# DUF3221 domain-containing protein and a nanobody: questions at the interface

The target is the DUF3221 domain-containing protein, from Bacteria.

Target sequence: MKKWTSFILILIIALNLAGCSNRNVNRNLQNKPDITGTVLEVQDNSILLEINKEGYPDGTRCKVSLNEKNRDNYAEVSVGDEVVVYYDGKIAESDPLQINTVYGITLKNSVD

Starting nanobody, each chain being numbered sequentially: QVQLVESGGGLVQAGGSLRLSCAASGRSISTYPMGWFRQAQGKEREFVATIRGIDGSTYYTNSVKGRFTISRDDATNTVYLQMNSLKPEDTAIYYCAASKIWSVDGEMDPEDVDYWGQGTQVTVSS

Computed backbone of the complex, before any changes:
């Protein structure tokens, strides 16, 4: 539906939308596992992060899929941004790692 | 191709111990999360324990914590389940499992399992 376009109110900027404010989207993310990383690459259907997560060497790369049905919950990101990815808690342990079910992506507060 | 073969099952009295082995062949399992499941008669297969290949982290279902210990020996391509203080409710067929997927809650999902063993029977008499 066109009125549910790909842009998302990520966190702070209040857009003057006549739309709805279904605040449940952000509540759904509150209880999901998450991972933090720095964006190394942005592609149409994925981003590549350098992550810091217990149980993996520092600087480990992780490919994060951008699932079409959840696109409204993804912040727009650029190389160098630090992000929080909300996902199903499952990681395929390949090189790079893969996270294939992504519920949301938010920008972390800006680096200093 | 990975083949998993369990051994070490049998009949044991309540309070006793058994050690299950899972020998893998076909390729190294050193990077695979490995796990044990069990299935009692008339019930669905349930998660028991998992051990991660990368760092050796372990997770257990609540009913076996403190009694069961999962371990791995990558040099022999084998996973073990040491079962102590056995109870009649531990009676089941025990299955070894391998998966490429690691879950942050530690529990292995049977839908993510890439390879299953054939199972070994454990029977705990009262």
């Amino acid at each position: 539906m066109k009125k549910w376009t790909s842009f998302i109110l990520i966190l702070i900027i209040a857009l003057n939308l006549a739309g709805c404010s279904n605040r449940n989207v952000n509540r759904n993310l509150q209880n999901k596992p998450d991972i933090t990383g720095t964006v190394l690459e942005v592609q149409d259907n994925s981003i590549l992060l350098e992550i810091n997560k217990e149980g993996y060497p520092d600087g480990t790369r992780c490919k994060v899929s951008l699932n079409e049905k959840n696109r409204d919950n993804y912040a727009e990101v650029s190389v160098g941004d630090e992000v929080v990815v909300y996902y199903d808690g499952k990681i395929a342990e390949s090189d790079p790692l893969q996270i294939n079910t992504v519920y949301g992506i938010t920008l972390k507060n800006s680096v200093d | 191709q990975v083949q998993l073969v369990e051994s070490g099952g049998g009949l044991v009295q309540a309070g006793g111990s058994l050690r299950l082995s899972c020998a893998a062949s076909g390729r190294s399992i050193s990077t695979y999360p490995m796990g044990w499941f069990r299935q009692a008669q008339g019930k669905e297969r349930e998660f028991v324990a998992t051990i991660r290949g990368i760092d050796g982290s372990t997770y257990y279902t609540n009913s076996v914590k403190g009694r069961f210990t999962i371990s791995r020996d990558d040099a022999t391509n084998t996973v073990y389940l040491q079962m102590n203080s056995l109870k009649p409710e531990d009676t089941a067929i025990y299955y070894c499992a391998a998966s490429k997927i690691w879950s942050v809650d530690g529990e292995m999902d049977p839908e993510d399992v890439d390879y299953w063993g054939q199972g070994t029977q454990v029977t705990v008499s009262s």

The structures and binding effects described here are all computed, not measured, and experiments could tell a different story.

## CDR3 along target residues 89 to 93

What happens when S103G is made in CDR3 of the starting design, the first incumbent? The edit is predicted to destabilize the complex, so the incumbent stays. Ser103 only grazes the target's Gly89 and Lys90, and Gly103 does the same. The contacts therefore don't account for the loss, though glycine's extra flexibility may contribute.

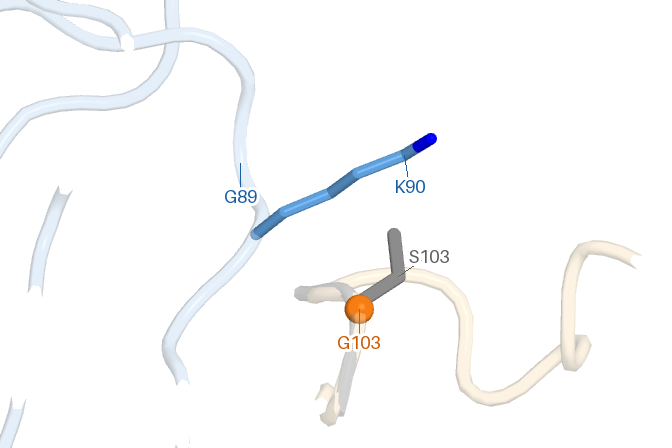
Close-up of S103G near the target's Gly89 and Lys90, with the old side chain in gray, the new one in orange and the target in blue. Here and below, any dashes link polar atoms that lie close in one sampled model; the text follows the consensus of the predictions, so the two can differ.

Does D109E, also in CDR3, change the picture? Hardly: predicted affinity is about the same, and the incumbent is kept. Asp109 forms a salt bridge with the target's Lys90, and Glu109 forms it too. Both side chains are negatively charged, which probably explains why the extra length matters little here.

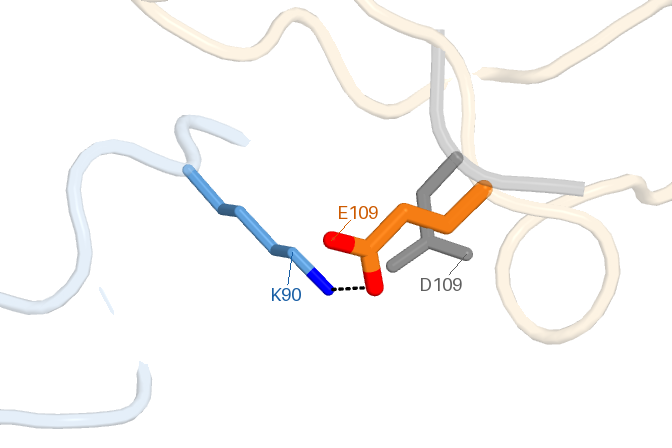
Close-up of D109E beside the target's Lys90.

How does the complex respond to R52V in CDR2 combined with K100L in CDR3? This variant is strongly disfavored by the calculation and is not carried forward. In the incumbent, Arg52 hydrogen-bonds to and packs against the target's Tyr56 and forms a salt bridge with its Glu93, while Lys100 pairs with Glu93 backbone to backbone. The variant yields no reliable arrangement in which to read new contacts. Valine cannot replace arginine's charge, a likely part of the problem, but the two edits are not separated.

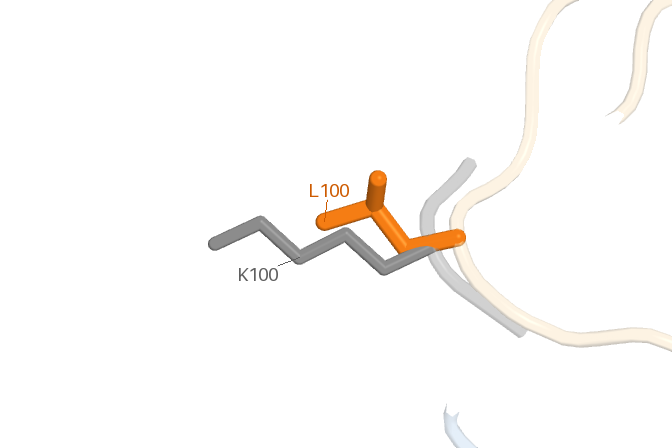
Close-up of K100L, with no target residue close enough to be drawn.

What if S103Y and V104D are made side by side in CDR3? Together they are predicted to destabilize the complex severely, and the incumbent remains. Val104 packs against the target's Pro33 and Gly89 and shares a backbone-backbone hydrogen bond with Gly89; Ser103 sits lightly beside Gly89 and Lys90. The variant's own pose is too uncertain to interpret. A charged aspartate is probably a poor substitute for valine in an apolar contact, though the bulky tyrosine could be equally to blame.

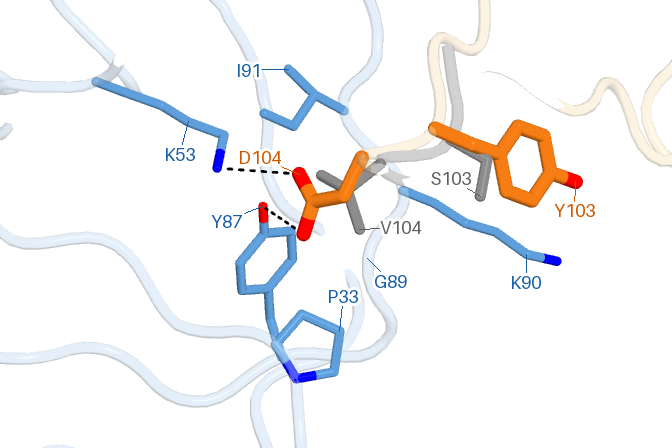
Close-up of V104D and S103Y, with the target's Pro33, Lys53, Tyr87, Gly89, Lys90 and Ile91.

Can position 100 take a different side chain, as in K100H? It can, with predicted affinity essentially unchanged, but the incumbent is not replaced. The backbone-backbone hydrogen bond between residue 100 and the target's Glu93 survives, and His100 also packs against the target's Ala92. That added contact brings no visible gain; since the backbone makes the shared bond, the side chain may be fairly free to vary.

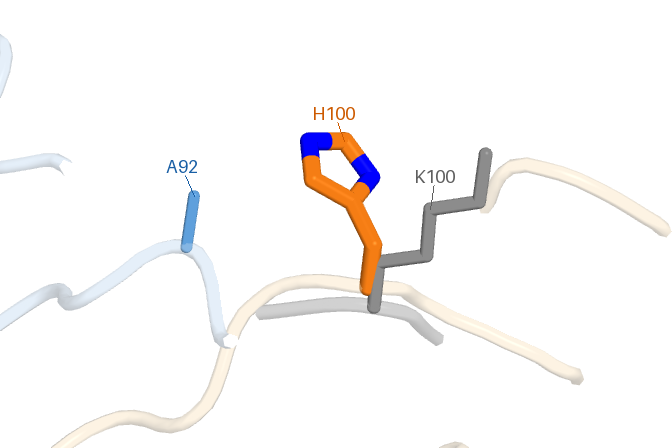
Close-up of K100H beside the target's Ala92.

## CDR1 beside Glu93, and CDR3 around Lys90

What does T31I do in CDR1? It is computed to be neutral, and the incumbent stays in place. Thr31 touches the target's Glu93 only lightly, and so does Ile31. With so little contact on either side of the edit, trading a polar side chain for an apolar one probably has little to act on.

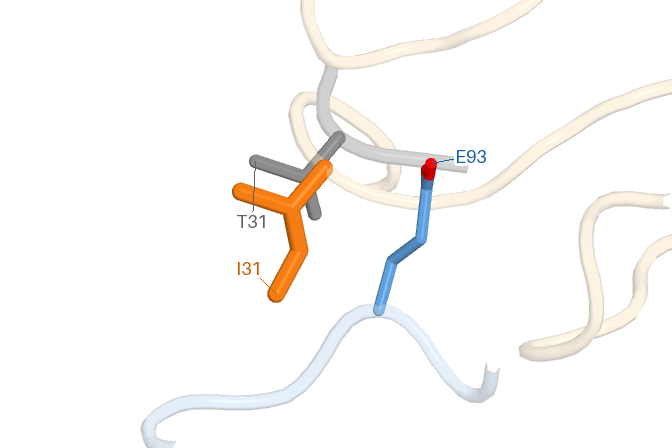
Close-up of T31I near the target's Glu93.

How do D109Y and D112P fare together in CDR3? The pair is computed to be highly unfavorable, and neither edit is kept. Both aspartates form salt bridges with the target's Lys90, and Asp112 packs against it as well. Tyrosine and proline carry no negative charge, so losing both partners of Lys90 is a plausible cause. The variant has no dependable pose to confirm this, nor can the blame be divided.

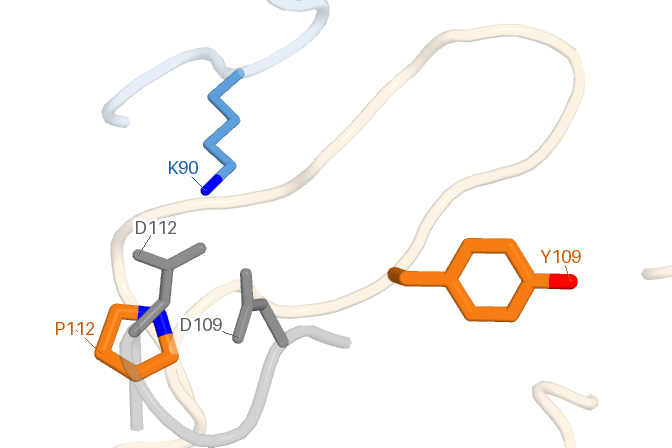
Close-up of D112P and D109Y near the target's Lys90.

Is D112E, which keeps the charge at that position, any different? Predicted affinity is lower, by a plain margin, so the incumbent holds. Glu112 still packs against the target's Lys90 and keeps the salt bridge, so the listed contacts do not explain the drop. Glutamate's longer side chain may simply fit less well here.

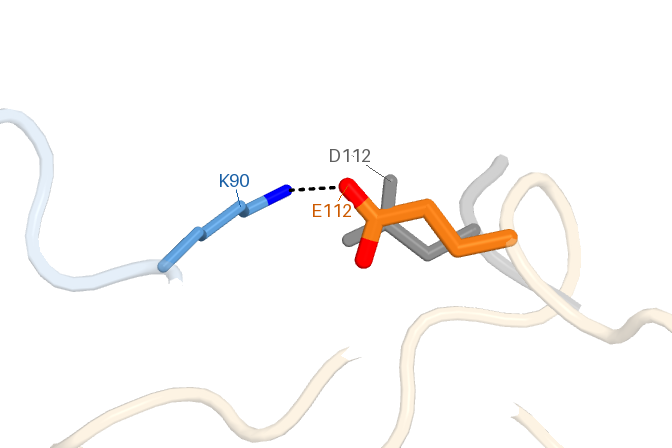
Close-up of D112E beside the target's Lys90.

What is the effect of V104L with D112Y, again in CDR3? The calculation disfavors this variant by a wide margin, leaving the incumbent unchanged. Val104 supplies apolar packing on the target's Pro33 and Gly89 plus the backbone pairing with Gly89; Asp112 supplies charge opposite Lys90. Tyrosine cannot provide that charge, which probably hurts, but leucine's larger size may matter too. No trustworthy pose emerges to settle the question.

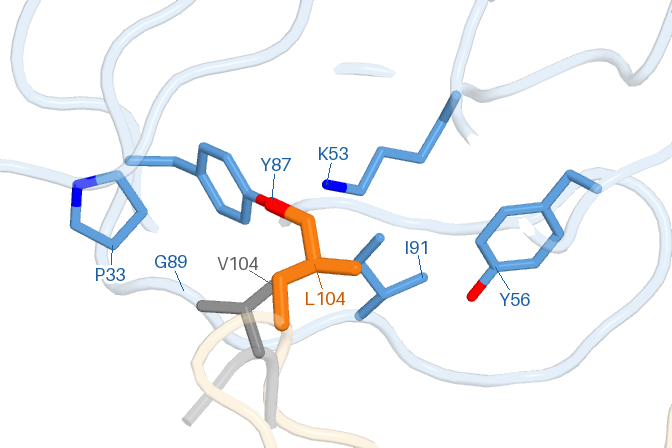
Close-up of V104L, with the target's Pro33, Lys53, Tyr56, Tyr87, Gly89 and Ile91.

## CDR2 over Tyr56 and Glu93

What follows from I54H in CDR2 plus S103W in CDR3? The two edits are predicted to destabilize the complex by a large amount, and the incumbent is retained. Ile54 packs against the target's Tyr56 and Glu93, whereas Ser103 makes only slight contact with Gly89 and Lys90. Histidine is more polar than isoleucine and tryptophan far bulkier than serine; either change could be harmful. The model offers no firm placement for the new side chains.

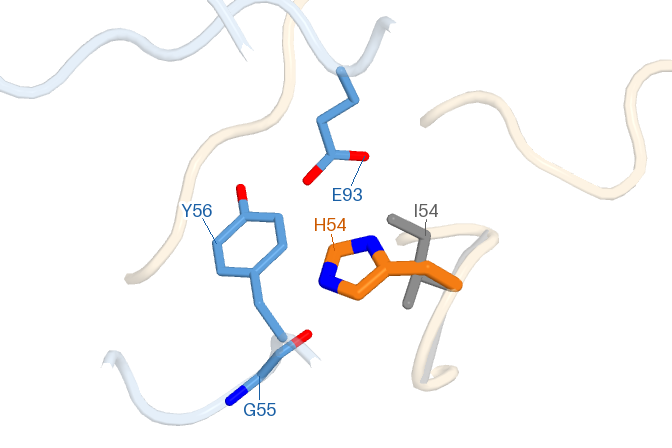
Close-up of I54H laid onto the earlier design's pose, with the target's Gly55, Tyr56 and Glu93.

And D55S, the neighboring position in CDR2? This edit is computed to be unfavorable, so the incumbent is unchanged. Asp55 lies lightly against the target's Gly55, while Ser55 has no lasting contact with the target. Nearby, Ile54 also loses its packing on the target's Tyr56. That lost apolar contact probably contributes more than the faint one at position 55 itself.

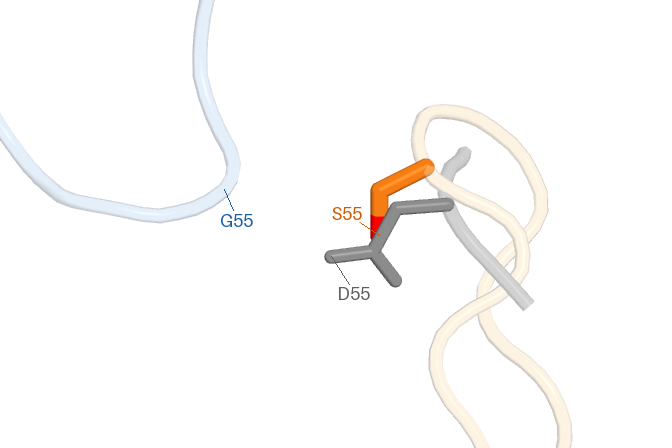
Close-up of D55S near the target's Gly55.

What do R52Y and I54L do together in CDR2? They are predicted to stabilize the complex, and this variant becomes the new incumbent. The result comes despite a real loss: Arg52's hydrogen bond and packing with the target's Tyr56 and its salt bridge with Glu93 disappear, and Tyr52 only brushes Glu93. Leu54 keeps the packing on Tyr56 and Glu93. Elsewhere, Asp55 now packs on the target's Gly55, and Trp102 on Lys53 and Ile91. These added contacts may outweigh the lost ones, but the credit cannot be split between the edits.

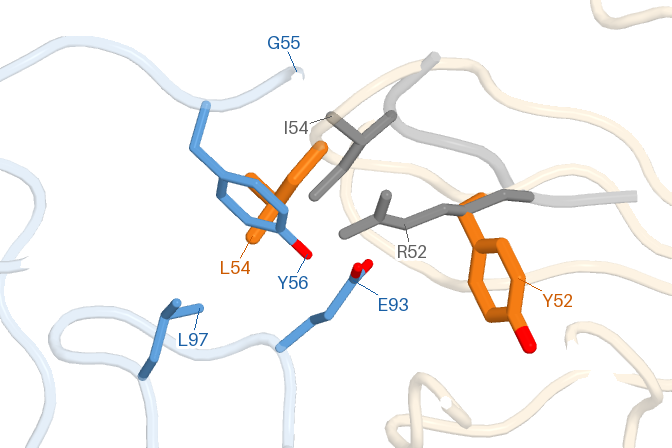
Close-up of I54L and R52Y, with the target's Gly55, Tyr56, Glu93 and Leu97.

With those edits in place, what happens on adding L54W in CDR2 and D109R in CDR3? Predicted affinity is far lower, and the incumbent stays. Leu54 packs on the target's Tyr56 and Glu93, and Asp109 forms its salt bridge with Lys90. Arginine would put positive charge opposite positive charge, a likely source of trouble, although the much larger tryptophan may also contribute. The predicted pose is too unsure to show which matters more.

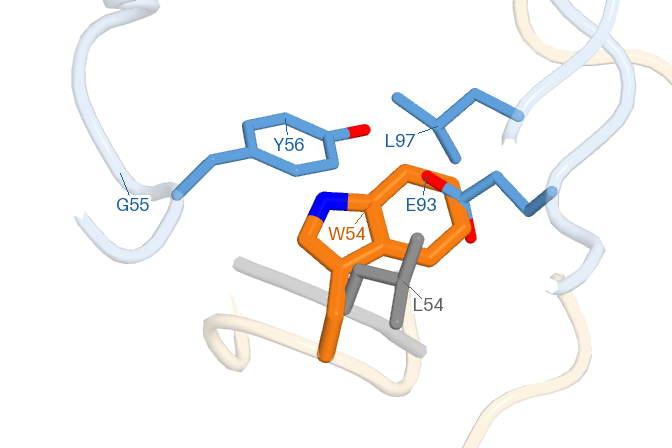
Close-up of L54W laid onto the earlier design's pose, with the target's Gly55, Tyr56, Glu93 and Leu97.

## CDR1 and CDR3 around Glu93

What does P33N change in CDR1 of the binder? It is favored by the calculation and becomes part of the incumbent. The binder's Pro33 packs against the target's Glu93; Asn33 hydrogen-bonds to it instead. Around it, Leu54 gains packing on the target's Gly55 but loses it on Glu93, and Asp55 no longer packs on Gly55. As this edit stands alone, the gain belongs to it, probably because a polar side chain suits the charged Glu93 better.

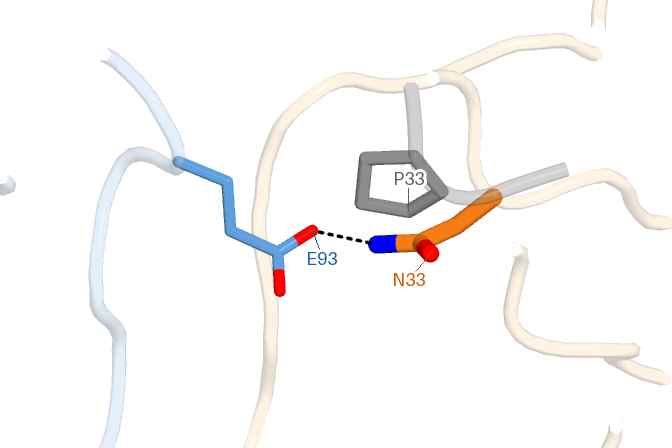
Close-up of P33N beside the target's Glu93.

Can W102L and S103L be accommodated in CDR3? Not according to the model: the pair is computed to be very unfavorable, and the incumbent is kept. Trp102 packs on the target's Lys53, Ile91 and Glu93, and its backbone pairs with that of Ile91. Leucine is apolar too, but smaller and not aromatic, so it probably covers less of this surface. The part played by S103L is unresolved, as the variant has no convincing pose.

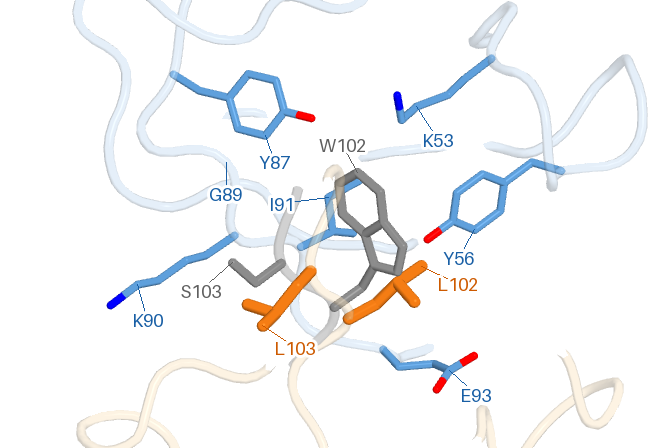
Close-up of W102L and S103L, with the target's Lys53, Tyr56, Tyr87, Gly89, Lys90, Ile91 and Glu93.

Do K100H and D109E add anything when made together in CDR3? Predicted affinity barely moves, and the incumbent is not replaced. His100 packs on the target's Ala92 and keeps the backbone-backbone hydrogen bond with Glu93, while Glu109 preserves the salt bridge with Lys90. With the main interactions intact, a neutral result is unsurprising.

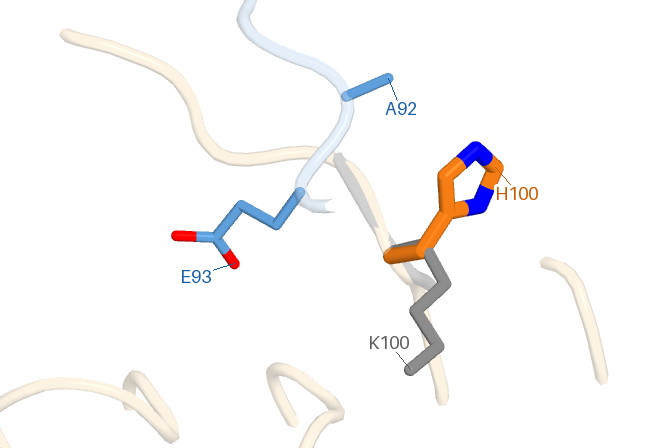
Close-up of K100H, with the target's Ala92 and Glu93.

The best design overall is thus the starting nanobody with R52Y, I54L and P33N, and its predicted affinity is much higher than the start's.

Final design: QVQLVESGGGLVQAGGSLRLSCAASGRSISTYNMGWFRQAQGKEREFVATIYGLDGSTYYTNSVKGRFTISRDDATNTVYLQMNSLKPEDTAIYYCAASKIWSVDGEMDPEDVDYWGQGTQVTVSS

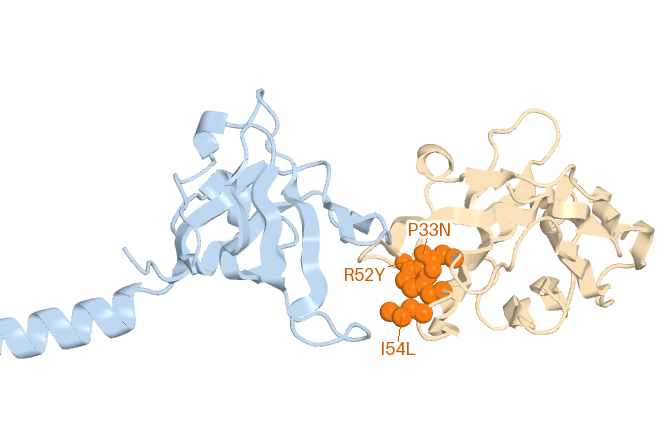
The whole final complex, with the target in pale blue, the binder in pale orange and the side chains that differ from the start as orange spheres.

## What this target wants from a binder

The predictions favor a CDR3 that runs along target residues 89 to 93, with the backbones of Lys100, Trp102 and Val104 pairing with Glu93, Ile91 and Gly89. Position 102 appears to want a large aromatic side chain and position 104 a modest apolar one, though the alternatives at both were tried only in pairs. Position 103 favors small, polar serine over glycine; bulkier residues appear only in failing pairs.

Opposite the target's Lys90, negative charge is favored. Either acid serves at 109, while 112 prefers the shorter aspartate. Uncharged or positive replacements are best avoided, with the caution that each came with another edit.

In CDR2, leucine at 54 works alongside tyrosine at 52, showing that arginine's salt bridge is not essential, and aspartate at 55 is preferred to serine. In CDR1, asparagine at 33 suits the target's Glu93. Positions 31 and 100 look tolerant of the changes tried, leaving them as places to vary for other reasons.